Engineer: The target is YedY, the catalytic subunit of a bacterial sulfoxide reductase: MAVFSRGFGARRRESDPNLPPGQYLTDDFPVLSAGPTPRIDTAEWRFTIRDESGGGASWSWDEFQSLPIEEVNTDIHCVTRWSKLGTTWRGVSLDTLMESVESDAGYAMVHSYGGYTTNLPMEDLLGGKAWVAFEFDGEPLDPEHGGPARLLVPHLYFWKSAKWVRGLVLMDEDEPGFWEQNGYHMHGDPWTEERYW

The starting antibody Fv is: VH: QVQLVQSGAEVKKPGASVKVSCKASGYSFTADNMHWVRQAPGQGLEWVGWIVPNFGRAFYAQKFRGRVTMTRDTSISTAYMELSRLRSDDTAVYYCARESEDALLHAIGYWGRGTLVTVSS VL: QAVLTQPPSVSGAPGQRVTISCTGSSSNVGSMSYVHWYQQLPGTAPKLLIYGNNKQPSGVPDRFSGSKSGTSASLAITGLQAEDEADYYCQSYQYKSNNLVFGGGTQLTVL

How does it sit?

Analyst: Every structure and outcome here is a prediction, with nothing measured. Numbering is sequential along each chain; I label binder residues heavy or light, and the rest are the target's.

In CDR-H3, heavy Leu104 lies against Thr48, His111, Arg166, Gly167 and Val169, while heavy Asp102 pairs with Arg50. Light Tyr95 meets Met109, His111 and Met171. In CDR-H2, heavy Phe55 covers Pro36, Pro38, Gly114 and Tyr116. This design is our first reference.

Engineer: Is binding enhanced by the heavy p.Ala103Glu variant?

Analyst: No, predicted binding is greatly diminished. The alanine only grazes Arg166. With glutamate, the binder has no reliable placement, so contacts cannot explain the loss.

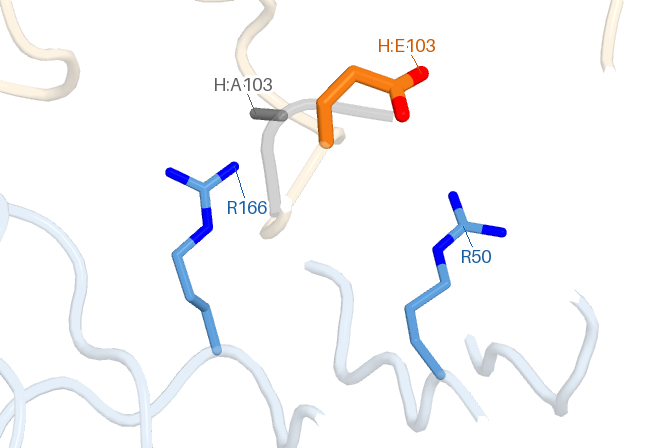
Heavy p.Ala103Glu near Arg50 and Arg166, with the old side chain gray, the new one orange and target residues blue. Dashes in these pictures mark polar contacts in a single prediction; a bond that most other predictions lack is treated as absent in the text.

Engineer: Tell me what light p.Tyr95Arg does to affinity.

Analyst: It lowers predicted affinity sharply. Besides packing, this CDR-L3 tyrosine hydrogen-bonds to His111 and, through its backbone, Gln181. Arginine leaves the pose uncertain; a flexible cation probably replaces a ring poorly beside two methionines.

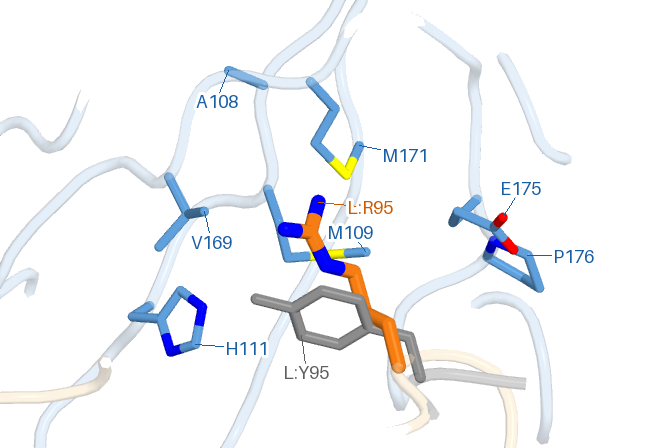
Light p.Tyr95Arg with target Met109, His111 and Met171.

Engineer: Is heavy p.Leu104Thr harmful or helpful?

Analyst: Very harmful, the prediction suggests. Leucine's seat by His111 and Val169 gives way to no dependable pose. Threonine is shorter and more polar, and may underfill the site.

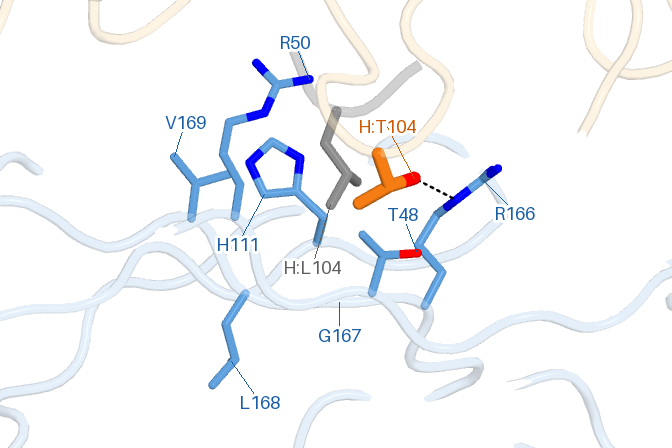
Heavy p.Leu104Thr with target Thr48, His111 and Val169.

Engineer: Does heavy p.Asp102Leu disrupt association with the target?

Analyst: Yes, modelled association is severely disrupted. Leucine cannot make aspartate's salt bridge to Arg50, which may be why no convincing complex emerges.

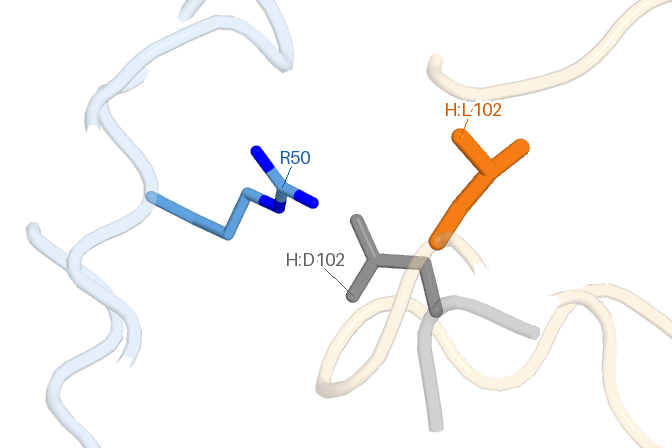
Heavy p.Asp102Leu with target Arg50.

Engineer: Evaluate heavy p.Phe55Asp + light p.Ser31Arg: better binder, worse binder, or equivalent?

Analyst: A better binder in prediction, and the new reference. Heavy Asp55 trades the ring's packing for a hydrogen bond to Tyr116. In CDR-L1, where serine has no stable contact, light Arg31 forms salt bridges with Glu52, Asp104 and Asp172. Heavy Asn54 and heavy Arg57 also gain bonds to the target backbone. A cation plausibly suits that acidic cluster, but the two swaps cannot be separated here.

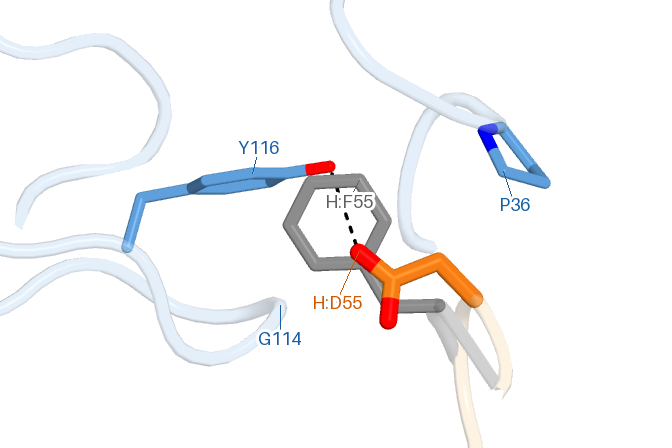
Heavy p.Phe55Asp with target Pro36, Gly114 and Tyr116.

Engineer: Suppose light p.Tyr95Val were present. Would this become a poorer binder?

Analyst: Yes, a far poorer one is predicted, with no trustworthy pose. Valine is hydrophobic but lacks tyrosine's reach and its hydrogen bond to His111. Taken with arginine, this suggests the site prefers a ring bearing a hydroxyl.

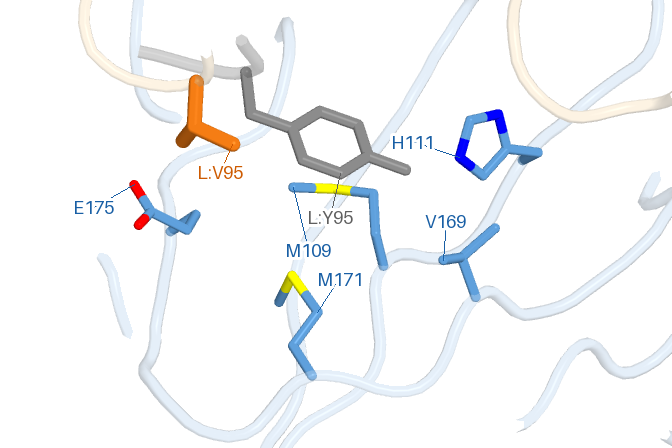
Light p.Tyr95Val with target Met109, His111 and Met171.

Engineer: Is binding enhanced by heavy p.Ala31Asn?

Analyst: Yes, predicted binding is enhanced, and this becomes the reference. The CDR-H1 residue keeps its backbone bond to Arg166, while the amide adds a hydrogen bond to the Arg39 backbone and rests on Tyr113. That extra polar reach probably helps. Elsewhere, heavy Ser28 gains a bond to Glu44, and light Tyr95 loses touch with Met171.

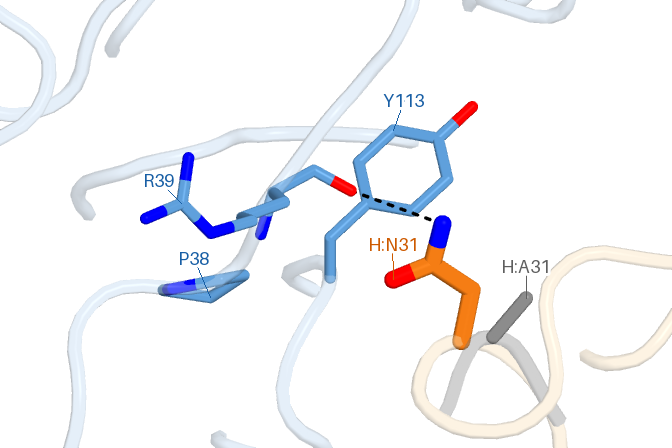
Heavy p.Ala31Asn with target Pro38, Arg39 and Tyr113.

Engineer: Tell me what light p.Met32Gly does to affinity.

Analyst: It lowers expected affinity greatly. Methionine lies across Glu52, Ala105, Leu170, Met171 and Asp172. Glycine removes that side chain and may loosen CDR-L1; the placement becomes unreliable.

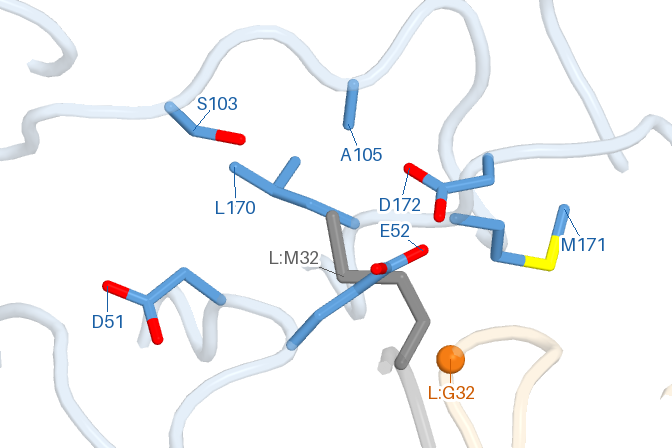
Light p.Met32Gly with target Glu52, Ala105, Leu170 and Met171.

Engineer: Is heavy p.Ala103Val + light p.Gly52His harmful or helpful?

Analyst: Strongly harmful, by the prediction. Heavy Ala103 just brushes Arg166, as light Gly52 does Ser53 and Gly54. Larger residues may crowd these margins, but with two swaps and no settled pose, neither can be singled out.

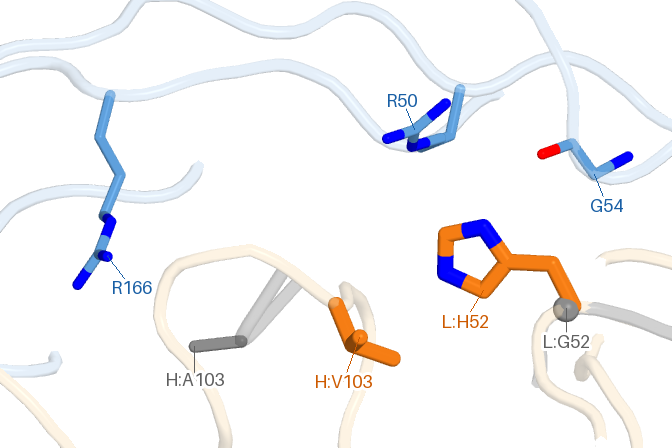
Heavy p.Ala103Val + light p.Gly52His with target Arg50, Gly54 and Arg166.

Engineer: Does heavy p.Leu104Asn disrupt association?

Analyst: Yes, computed association is badly disrupted, leaving no credible pose. Asparagine branches like leucine but brings a polar amide to the patch around Val169. As with threonine, lost hydrophobic packing is the likely cost.

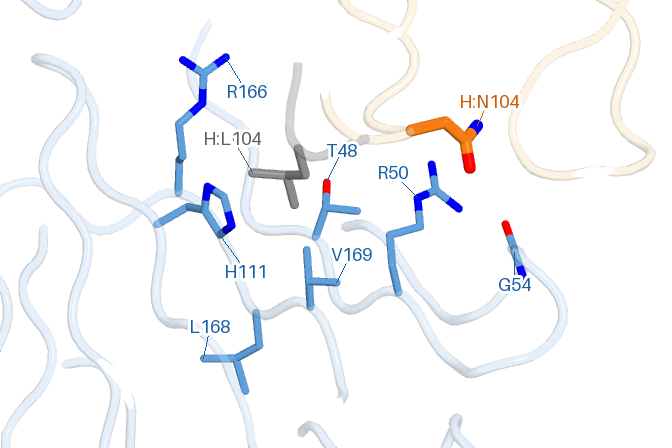
Heavy p.Leu104Asn with target Thr48, His111 and Val169.

Engineer: Evaluate light p.Arg31Asn: better, worse, or equivalent?

Analyst: A much worse binder, as modelled. Asparagine hydrogen-bonds to Glu175 and the backbone of Asp172 and Glu173, but gives up the salt bridges to Glu52, Asp104 and Asp172. Neutral bonds seem a poor substitute for positive charge here.

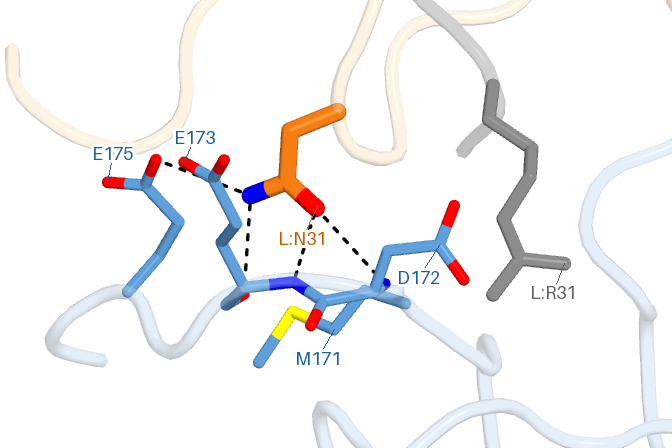
Light p.Arg31Asn with target Asp172, Glu173 and Glu175.

Engineer: Suppose heavy p.Arg57Asn were present. Would the binder be poorer?

Analyst: No, a better one is predicted, and it becomes the reference. Arginine bonds to the backbone of Gly114 and Gly115 and leans on Tyr116 and Phe178. Asparagine keeps the Gly114 bond and hydrogen-bonds to Tyr116. The shorter side chain may let CDR-H2 settle closer: heavy Val52 now meets Gly114, and heavy Asp55 meets Pro36. Heavy Asn54 gains a bond to the Arg39 backbone, while heavy Asn31 loses its Arg39 and Tyr113 contacts.

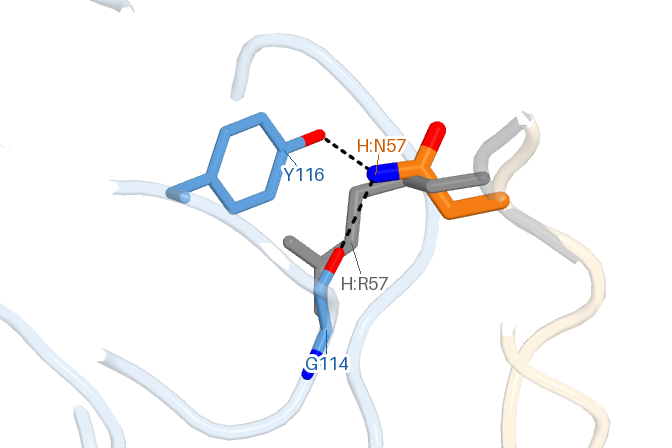
Heavy p.Arg57Asn with target Gly114 and Tyr116.

Engineer: On this reference, is binding enhanced by heavy p.Ala103Glu?

Analyst: No, predicted binding is diminished. Glutamate retains alanine's backbone bond to Arg50, touches Thr48 and forms a salt bridge with Arg166, while light Tyr34 loses contact with Val169. These mostly attractive changes do not explain the decline.

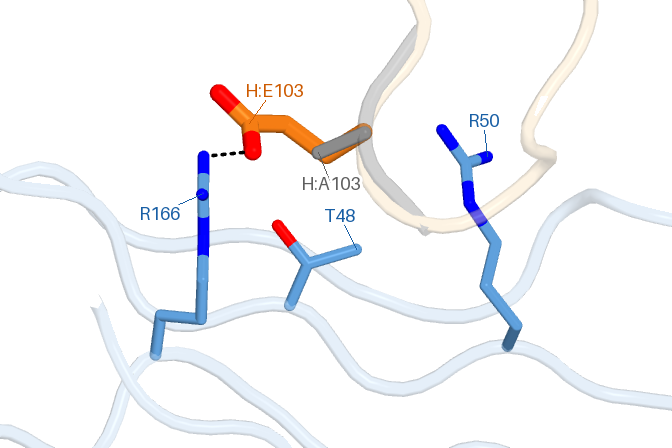
Heavy p.Ala103Glu with target Thr48, Arg50 and Arg166.

Engineer: Tell me what heavy p.Asp102Lys + light p.Arg31Thr does to affinity.

Analyst: It lowers computed affinity steeply. Heavy position 102 only skims Arg50 with either side chain. Light Thr31 rests on Glu175 instead of bridging the acidic cluster, and light Met32 loses much of its packing. That echoes the asparagine variant at light 31, though lysine near Arg50 may contribute.

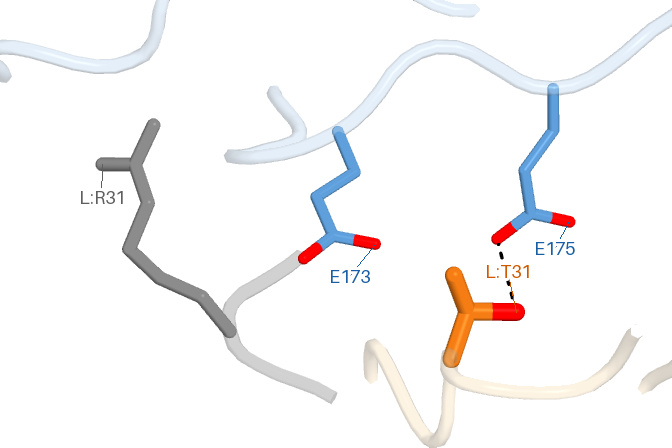
Light p.Arg31Thr with target Glu173 and Glu175.

Engineer: Is light p.Asn98Ser harmful or helpful?

Analyst: Harmful, the model suggests. Serine hydrogen-bonds to Gln181, which asparagine hardly reaches in the reference. Heavy Asp102 regains its bridge to Arg50, but heavy Ala103 loses its bond there, and light Tyr34 leaves Val169. The mixed changes offer no clear cause.

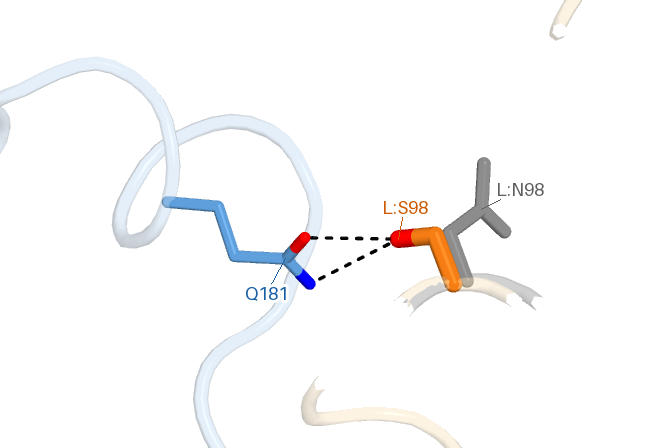
Light p.Asn98Ser with target Gln181.

Engineer: Does light p.Asn28Lys + light p.Asn98Tyr disrupt association?

Analyst: Yes, predicted association is heavily disrupted. Light Lys28 grazes Glu175, where asparagine makes no lasting contact. Light Tyr98 exchanges a faint Gln181 contact for hydrogen bonds to Gly115 and Thr117 and packing against Phe178. However, light Arg31 loses Asp104, heavy Asp55 loses Pro38, and heavy Ala103 loses its Arg50 bond. Added bulk may shift the binder, though either swap could be responsible.

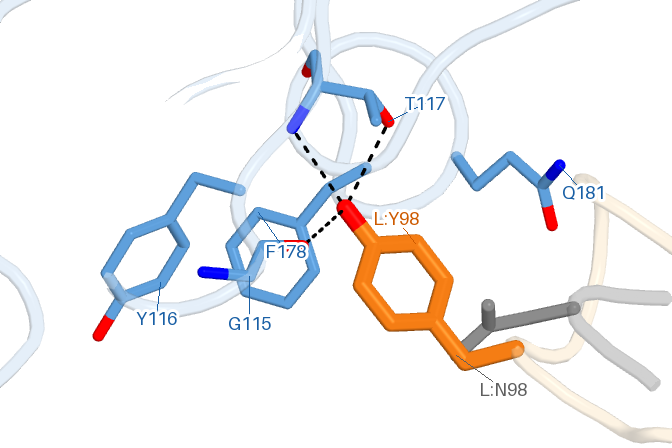
Light p.Asn98Tyr with target Gly115, Thr117 and Phe178.

Engineer: Evaluate light p.Ser33Tyr: better, worse, or equivalent?

Analyst: A far worse binder in prediction. Serine has no regular partner, whereas tyrosine lies against Glu175 and hydrogen-bonds to it. Salt bridges appear elsewhere, but heavy Ala103 and heavy Leu105 lose contacts with Arg50, and heavy Asp55 leaves Pro36. The ring may gain its contact at the expense of the wider fit.

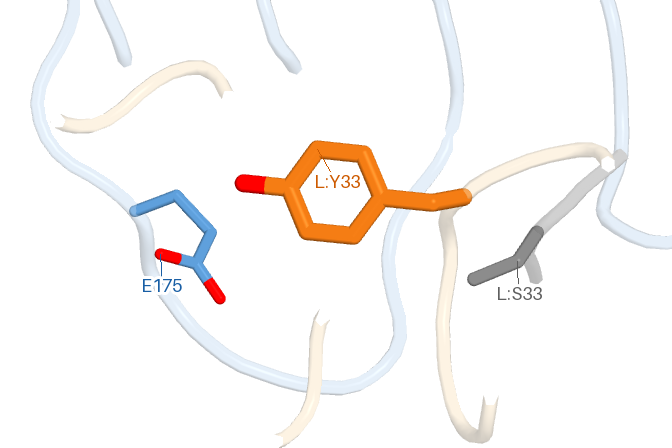
Light p.Ser33Tyr with target Glu175.

Engineer: Which design is best overall?

Analyst: The one carrying heavy p.Ala31Asn + heavy p.Phe55Asp + heavy p.Arg57Asn + light p.Ser31Arg. It is predicted to be far better than the start, with a confidently modelled interface. Its sequence is: VH: QVQLVQSGAEVKKPGASVKVSCKASGYSFTNDNMHWVRQAPGQGLEWVGWIVPNDGNAFYAQKFRGRVTMTRDTSISTAYMELSRLRSDDTAVYYCARESEDALLHAIGYWGRGTLVTVSS VL: QAVLTQPPSVSGAPGQRVTISCTGSSSNVGRMSYVHWYQQLPGTAPKLLIYGNNKQPSGVPDRFSGSKSGTSASLAITGLQAEDEADYYCQSYQYKSNNLVFGGGTQLTVL

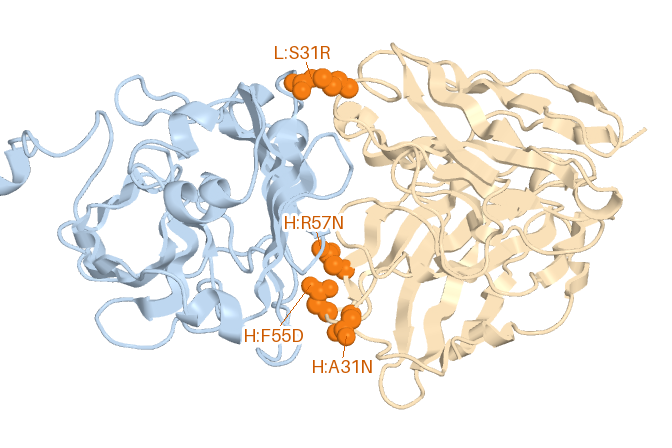
The whole final complex, with the target pale blue, the binder pale orange and side chains differing from the start as orange spheres.

Engineer: What does this target want from a binder?

Analyst: The predictions favor a hydrophobic side chain like heavy Leu104 against His111 and Val169, the ring and hydroxyl of light Tyr95 by Met109 and His111, and a long nonpolar light Met32 over Leu170 and Met171. They favor a positive light Arg31 facing Glu52, Asp104 and Asp172. In CDR-H2, compact, polar heavy Asn57 suits Gly114 and Tyr116; heavy Asp55 accompanies it, with its separate value unknown. Heavy Asn31 helps when introduced, although its new contacts do not persist.

They also favor keeping heavy Asp102, a small heavy Ala103 and light Asn98. They disfavor shrinking the packing residues or making them more polar, removing the charge at light 31, and putting a bulky ring at light 33. An added hydrogen bond or salt bridge is not enough on its own, since several variants gain one and still fare worse.